# Side-chain swaps in a minibinder against a Gigaspora Sel1 repeat protein

The target was a Sel1 repeat protein from Gigaspora: MGNAAETCNVGNCYYYGIGVERDLCKAFAYYQKPAEMGDAAGTCNVGFCYNYGVGVETNMRKAHMYYQKAAKMGDIFALVGYCYENKIGVKKNGRKAFEYYQKSADIGEVQGTNNAGRCYENGIGVERDIHIYKAFEYYKKSAGMGYAMGVYNVGYYYHYGNGVKKNERKAFKYYKQSAEMGYADGMYCVGEFYQKGLTVEKNIEVI

The starting minibinder was: MLNIEFVRKQLDKLNEQVKKEFPDEEEAEEIFEEYMIEFLVAYKELPEDMPEEEKEKKMQKLFNKYIKEVKESR

Predicted starting complex, target first:
């Protein structure tokens, strides 16, 4: 397969001008190689290039085609991670589970992003001691992508001050959002806040 | 839609077949990991209402083709 990740990193250097003079045609060429080898990140980068005219003429049909191909691979990586975490067809392997969840997250797939955060929280394939701030970062990312469990997790972290300053107003906001998305744990937490009188109406937003 | 029970059954079965074809444990693990990705790609594209027996047949056919190609690349 060659080192597709390294090739994409070189493309990024030319795109941003990091350590080299910025050159969008070279950026595209370095993304195209891993895409031709079936690498999902490279495929996504080629889609980006056609979408924004990076080193090539814009072509929205090709952009959409490459983005769809990459999205399918992001789903597959999340499933592979799940297989390693849950011993499906393979020996259980937390390191490989995290590696594949991370690959999925790097493409912007929501379940892999949330599961990478869960790996940090529970020490699955990663050092647990860096855990809480990294988990919160990933949960915020998955929440921003519209993943209801991620939204709930952000609320939970604000509720108890995990990796962030405790903020019951923000906790309620996120719990309510997750509840509106149909997530049962969010619904329960919203109910607890109403029962205790801990609603947004009692507190003016601070942060 | 993913049927976890079906996926587990098929991947366990195919992993055992890879181990029989490639006795070196490390080599077999690398070969199977690459195939597992191809399996999941192909499986997700199968019609949801296809009978499981037919899905098994298509997945076995894909596996046989893959193993043949791996052996020929040596």
């Amino acid at each position: 397969m060659g080192n597709a990740a390294e090739t994409c990193n070189v493309g990024n250097c030319y795109y941003y001008g990091i350590g080299v003079e910025r050159d969008l045609c070279k950026a595209f060429a370095y993304y195209q190689k891993p895409a031709e080898m079936g690498d999902a990140a490279g495929t996504c980068n080629v889609g980006f290039c056609y979408n924004y005219g990076v080193g090539v003429e814009t072509n929205m049909r090709k952009a959409h085609m490459y983005y769809q191909k990459a999205a399918k691979m992001g789903d597959i990586f999340a499933l592979v991670g799940y297989c390693y975490e849950n011993k499906i067809g393979v020996k259980k392997n937390g390191r490989k589970a995290f590696e594949y969840y991370q690959k999925s997250a790097d493409i912007g797939e929501v379940q892999g992003t949330n599961n990478a955060g869960r790996c940090y929280e529970n020490g699955i394939g990663v050092e647990r001691d860096i855990h809480i701030y990294k988990a919160f970062e990933y949960y915020k990312k998955s929440a921003g992508m519209g993943y209801a469990m991620g939204v709930y997790n952000v609320g939970y972290y604000y509720h108890y001050g995990n990796g962030v300053k405790k903020n019951e107003r923000k906790a309620f906001k996120y719990y309510k959002q997750s509840a509106e998305m149909g997530y049962a744990d969010g619904m329960y937490c919203v109910g607890e806040f109403y029962q205790k009188g801990l609603t947004v109406e009692k507190n003016i937003e601070v942060i | 839609m993913l049927n976890i029970e079906f996926v587990r059954k098929q991947l366990d079965k195919l992993n055992e077949q890879v181990k029989k074809e490639f006795p070196d444990e490390e080599e077999a693990e690398e070969i199977f990991e690459e195939y597992m990705i191809e399996f999941l790609v192909a499986y997700k594209e199968l019609p949801e209402d296809m009978p499981e027996e037919e899905k098994e047949k298509k997945m076995q056919k894909l596996f046989n083709k893959y193993i043949k190609e791996v052996k020929e690349s040596r």

All structures, and every verdict on whether a swap helped binding, were computed rather than measured.

## E69S

With E69S, the binder was predicted to bind about as well as the starting design, which remained the best design so far. The swap replaced a negatively charged glutamate in helix 3 with a small, neutral serine. Neither version could be placed reliably on the target, leaving no contacts to compare.

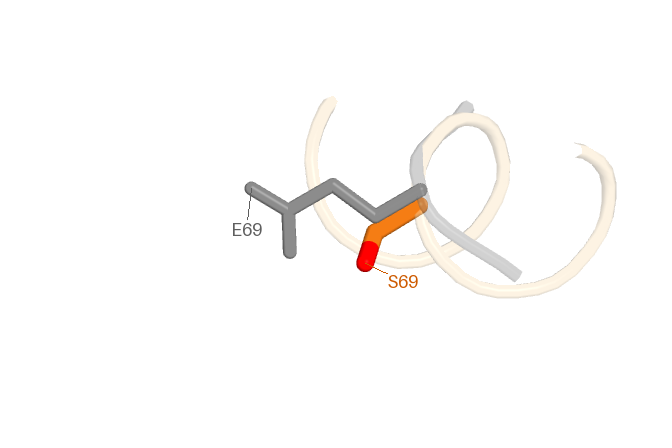
The E69S swap, with the old side chain in gray and the new in orange; target residues, blue in the close-ups, are too distant to appear here. Each close-up shows one of several predicted models, with close polar atoms joined by dashes; the text goes by what most predictions agree on, which may be fewer bonds.

## L40I

The L40I variant was probably a weaker binder than the best design so far, according to the prediction. Isoleucine kept this helix 2 position hydrophobic but moved the side chain's branch closer to the backbone. With the binding arrangement uncertain before and after, contacts could not explain the drop. Leucine stayed.

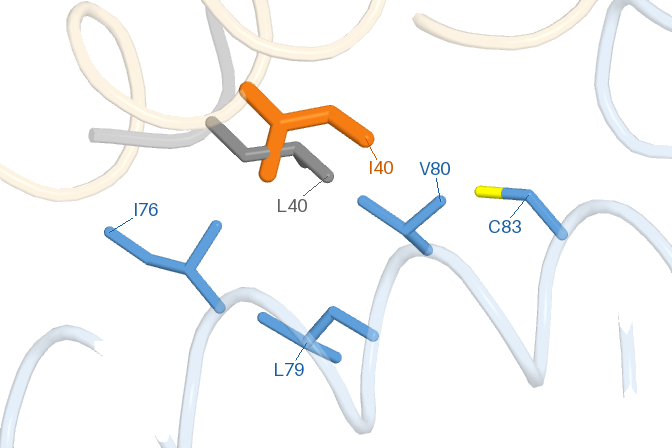
L40I beside target residues Ile76, Leu79, Val80 and Cys83.

## I4W

Predicted binding after I4W was on par with that of the best design so far. A large aromatic tryptophan replaced isoleucine in helix 1, but the binder still found no convincing position on the target, and the swap was set aside.

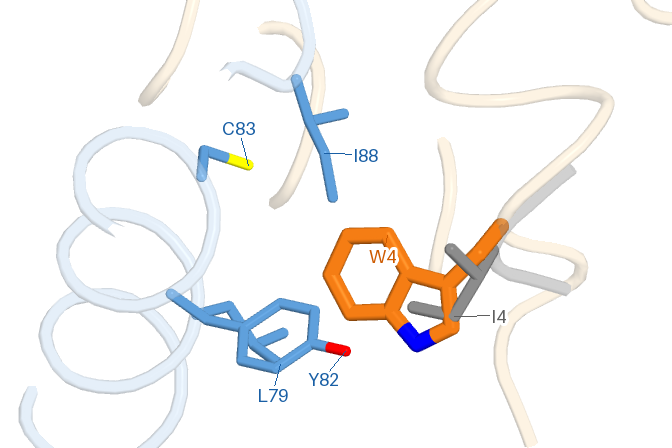
I4W with target residues Leu79, Tyr82, Cys83 and Ile88.

## E34V

With E34V in place, the binder was expected to hold the target about as well as the best design so far. Trading a charged glutamate in helix 2 for a small, hydrophobic valine left its placement unresolved. The starting sequence was kept.

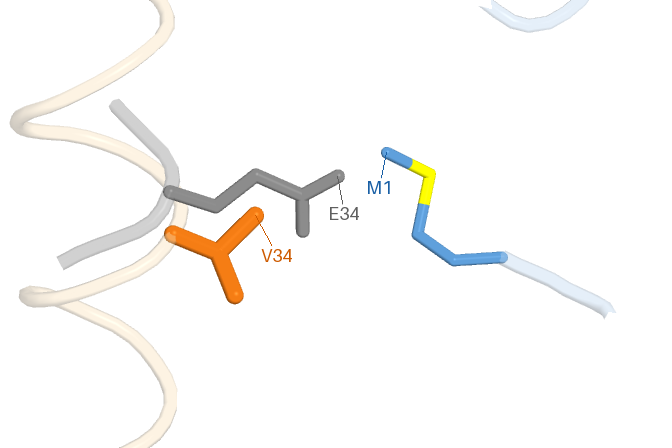
E34V with the target's Met1.

## E38L

Compared with the best design so far, E38L was predicted to bind better, and it was carried forward. With leucine replacing glutamate in helix 2, the binder now took up a credible position on the target.

The binder's Leu38 had no consistent partner there, however, so direct contacts did not explain the gain. Removing a charge may have made this face of the helix easier to bury.

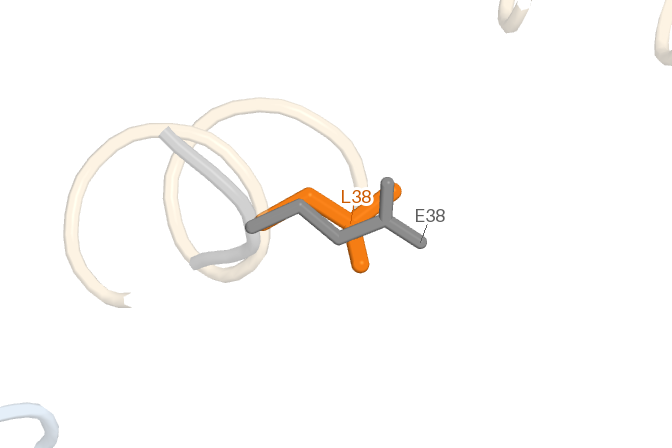
E38L, with no target residue near enough to draw.

## K65D

The K65D variant was computed to be a stronger binder than the best design so far, so this swap joined E38L. It reversed a charge in helix 3, from positive lysine to negative aspartate. Neither side chain touched the target consistently. A longer-range electrostatic effect was possible, but the contacts offered no explanation.

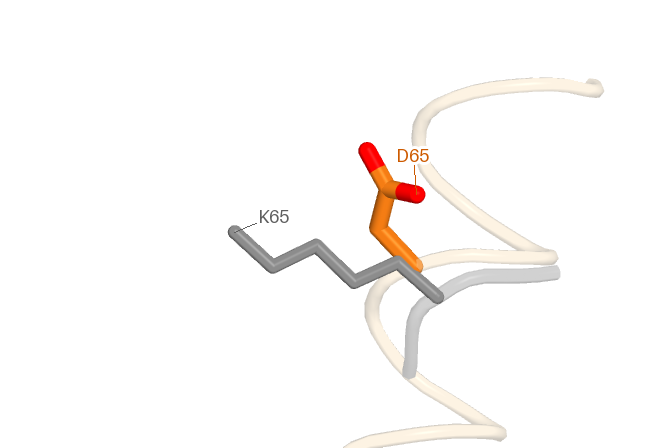
K65D, with no target residue within drawing distance.

## F32Q

Modelled binding after F32Q was worse than that of the best design so far, and the swap was dropped. The binder's Phe32, in helix 2, had rested against target Val90, whereas glutamine only grazed target Gly89.

Elsewhere, binder Arg8 lost its hydrogen bond to the backbone of target Lys87, and binder Lys44 lost its salt bridge to target Asp75. A polar side chain facing a hydrophobic spot may have loosened the wider fit.

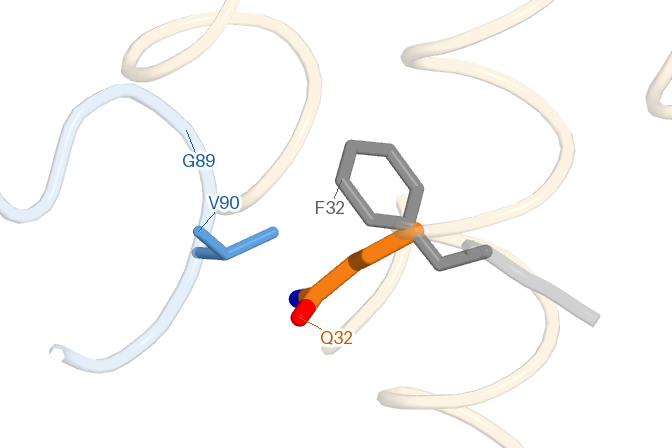
F32Q beside target residues Gly89 and Val90.

## K44L

With K44L in place, the binder was predicted to bind far worse than the best design so far. Its Lys44, in helix 2, had formed a salt bridge with target Asp75 and leaned on target Leu79. With leucine, the binder no longer had a dependable placement.

Lysine offers both a hydrocarbon stem and a charged tip, while leucine offers only hydrocarbon. That suggested the charge pairing mattered, and lysine was retained.

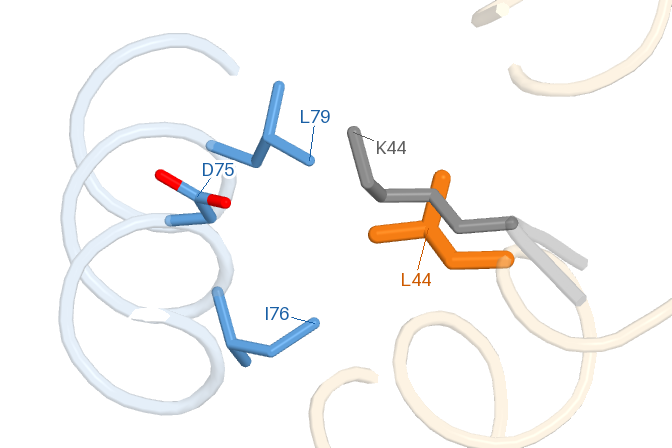
K44L with target residues Asp75, Ile76 and Leu79.

## E33D

Against the best design so far, E33D bound far worse in the prediction and was discarded. The binder's Glu33, in helix 2, had packed against target Lys96 and Tyr100, making a salt bridge to the lysine and a hydrogen bond to the tyrosine. The aspartate version could not be positioned with confidence.

Aspartate keeps the charge but is one carbon shorter, so reach was probably essential here.

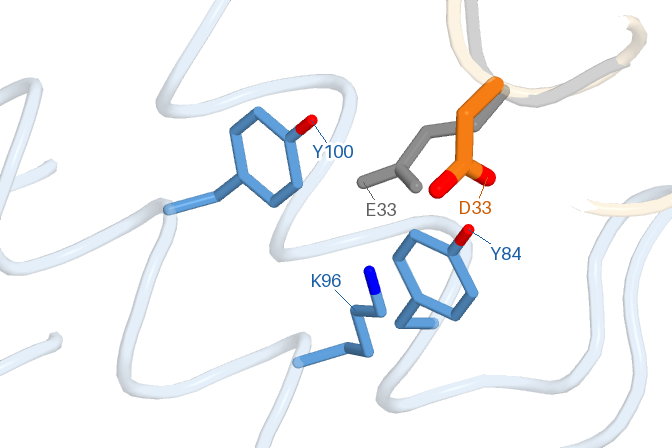
The E33D variant overlaid on the earlier design's pose, with target residues Tyr84, Lys96 and Tyr100.

## V41W

The V41W variant was predicted to be a weaker binder than the best design so far. The binder's Val41, in helix 2, had sat against target Ile76. Tryptophan instead met target Lys72 and Met73, and binder Glu45 also picked up a contact with that lysine.

The large ring probably did not fit where valine had, and its new contacts apparently failed to compensate. Valine stayed.

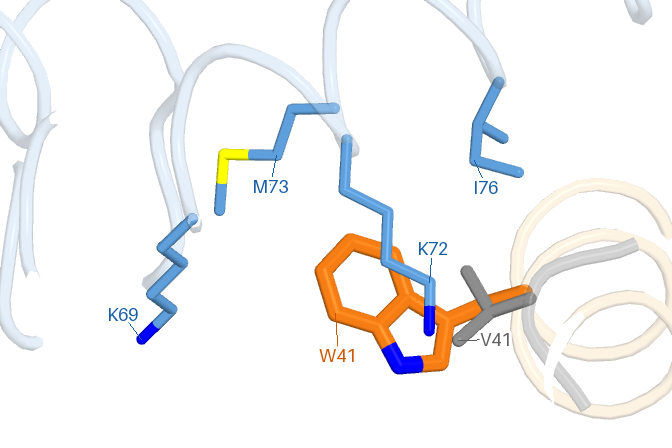
V41W with target residues Lys69, Lys72, Met73 and Ile76.

## F32V

Computed binding after F32V roughly matched that of the best design so far, which kept its phenylalanine. Where the ring had packed against target Val90, valine only brushed that residue and neighbouring Gly89.

Both valine and glutamine gave up close packing, yet only glutamine lowered predicted binding. Hydrophobic character may therefore have mattered more than size at binder position 32.

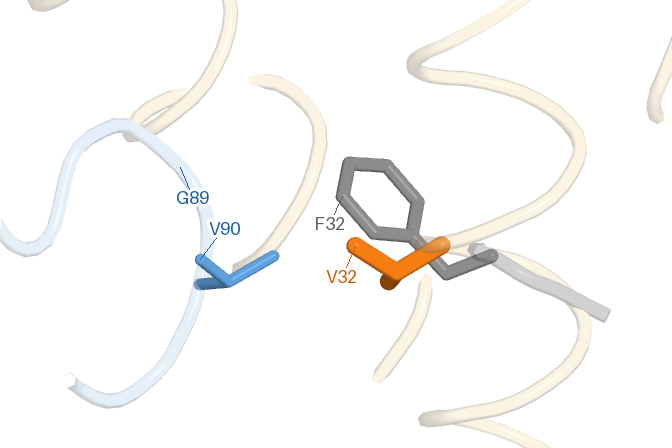
F32V beside target residues Gly89 and Val90.

## I4W, with E38L and K65D

With I4W in place, the binder was now expected to bind better than the best design so far, and the swap was kept. The binder's Ile4 had only skimmed target Tyr82 and Ile88. Tryptophan packed against both, as well as target Leu79 and Cys83, its broad ring apparently suiting this largely hydrophobic patch.

Further away, binder Val41 gained a contact with target Cys44, binder Glu45 with target Ala41, and binder Lys61 with target Tyr52. The same swap had made little difference earlier, perhaps because the binder first needed a settled position.

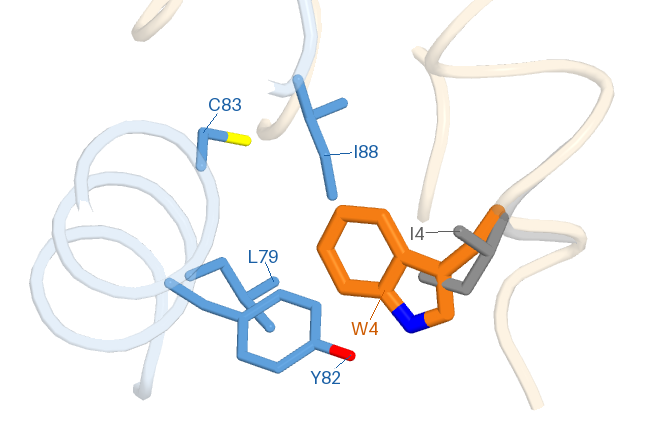
I4W, with the old binder overlaid on the new pose, beside target residues Leu79, Tyr82, Cys83 and Ile88.

## V41Q

Relative to the best design so far, V41Q was predicted to bind far worse and was not kept. The binder's Val41 had by now nestled among target Cys44, Tyr67, Ala71 and Ile76. Glutamine held on to only Ile76.

Binder Glu45 gained a salt bridge to target Lys72, but the hydrogen bonds from binder Glu33 to target Tyr84 and from binder Glu34 to target Gln68 disappeared, as did the packing of binder Leu38 against target His64. Together with V41W, this suggested a site suited to a compact, nonpolar side chain.

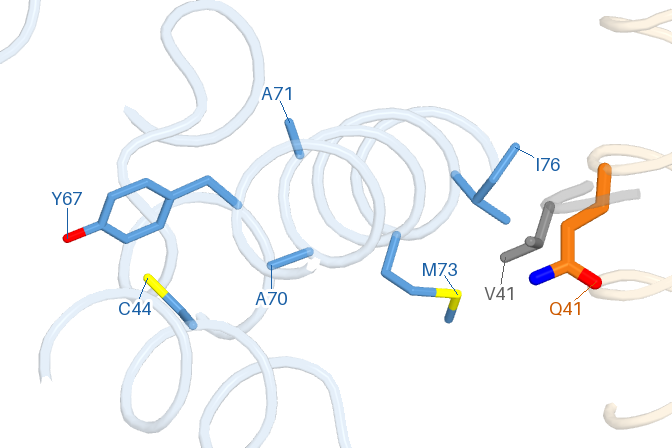
V41Q among target residues Cys44, Tyr67, Ala70, Ala71, Met73 and Ile76.

## E34V, with I4W, E38L and K65D

This time the E34V variant was modelled as a weaker binder than the best design so far, so glutamate stayed. The binder's Glu34 had hydrogen-bonded to target Gln68, which valine's side chain cannot do, and valine found no lasting contact of its own.

Binder Glu33 also lost its bond to target Tyr84, while binder Val41 and Lys44 came away from target Tyr67 and Leu79, respectively. A formerly neutral swap had probably become costly because the glutamate now had a partner.

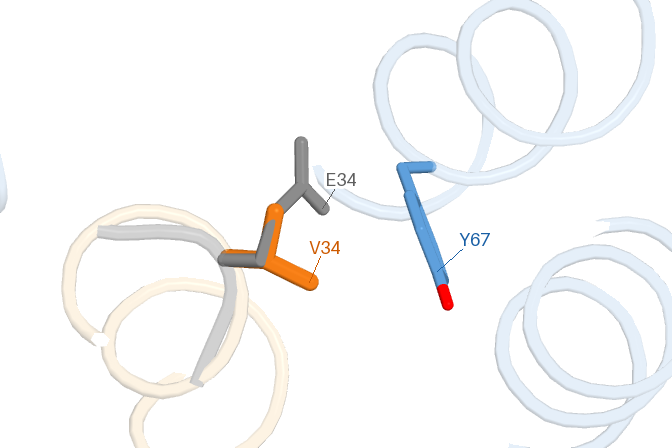
E34V, with the old binder overlaid on the new pose, beside the target's Tyr67.

## E69S, with I4W, E38L and K65D

Predicted binding after E69S was far worse than that of the best design so far, and the swap was rejected. The binder's Glu69 had lain against target Met60 and His64, whereas serine made no regular contact.

Also lost were the hydrogen bonds from binder Glu33 and Glu34 to target Tyr84 and Gln68, respectively, and the contact of binder Leu38 with target His64. The longer side chain in helix 3 may have helped keep helix 2 seated.

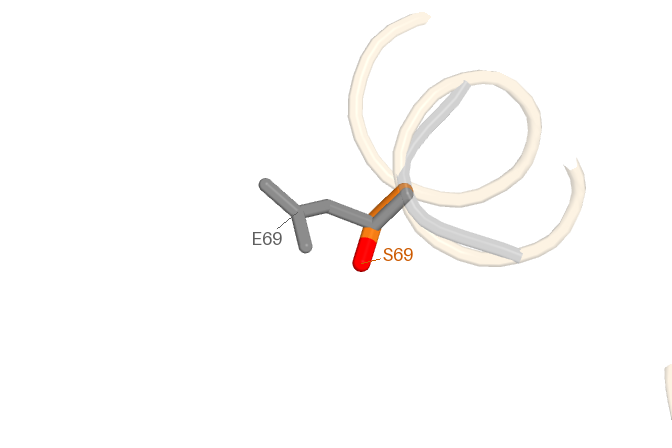
E69S, with the old binder overlaid on the new pose and no target residue close enough to show.

## I4W, E38L and K65D together

The best design overall carried I4W, E38L and K65D: MLNWEFVRKQLDKLNEQVKKEFPDEEEAEEIFEEYMILFLVAYKELPEDMPEEEKEKKMQKLFNDYIKEVKESR

It was predicted to bind far better than the start, although confidence in its interface was only moderate. In this complex, binder Leu38 packed against target His64, Tyr67 and Gln68, and binder Asp65 against target Met60. Neither had made steady contacts when first introduced.

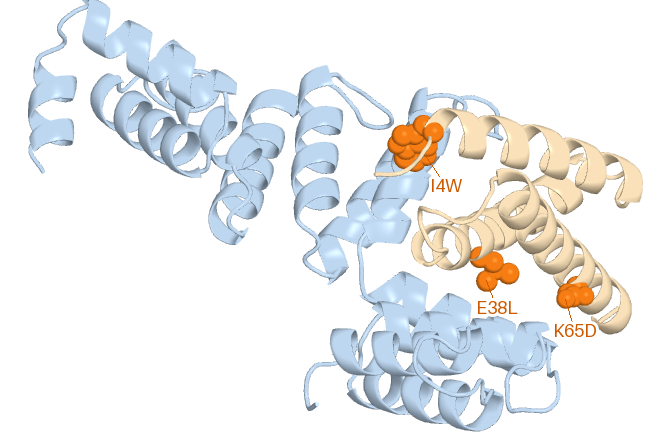
The whole final complex, with the target in pale blue, the binder in pale orange and the I4W, E38L and K65D side chains as orange spheres.

## What this target wanted from a binder

The predictions favored hydrophobic side chains sized to their sites: a broad tryptophan at binder position 4, leucines at 38 and 40, and a compact valine at 41. Position 32 accepted either phenylalanine or valine.

They also favored long, charged side chains: binder Glu33 reaching target Tyr84, Lys96 and Tyr100, binder Glu34 bonding to target Gln68, and binder Lys44 pairing with target Asp75. In the binder's helix 3, Glu69 supplied packing, and aspartate was preferred to lysine at 65 for reasons that remained unclear.

The computed results argued against shortening binder positions 33 or 69, making 34 or 44 hydrophobic, and placing glutamine at 32 or 41, tryptophan at 41 or isoleucine at 40. They also supported revisiting neutral swaps once a binder had settled onto the target, when the same change could help or hurt.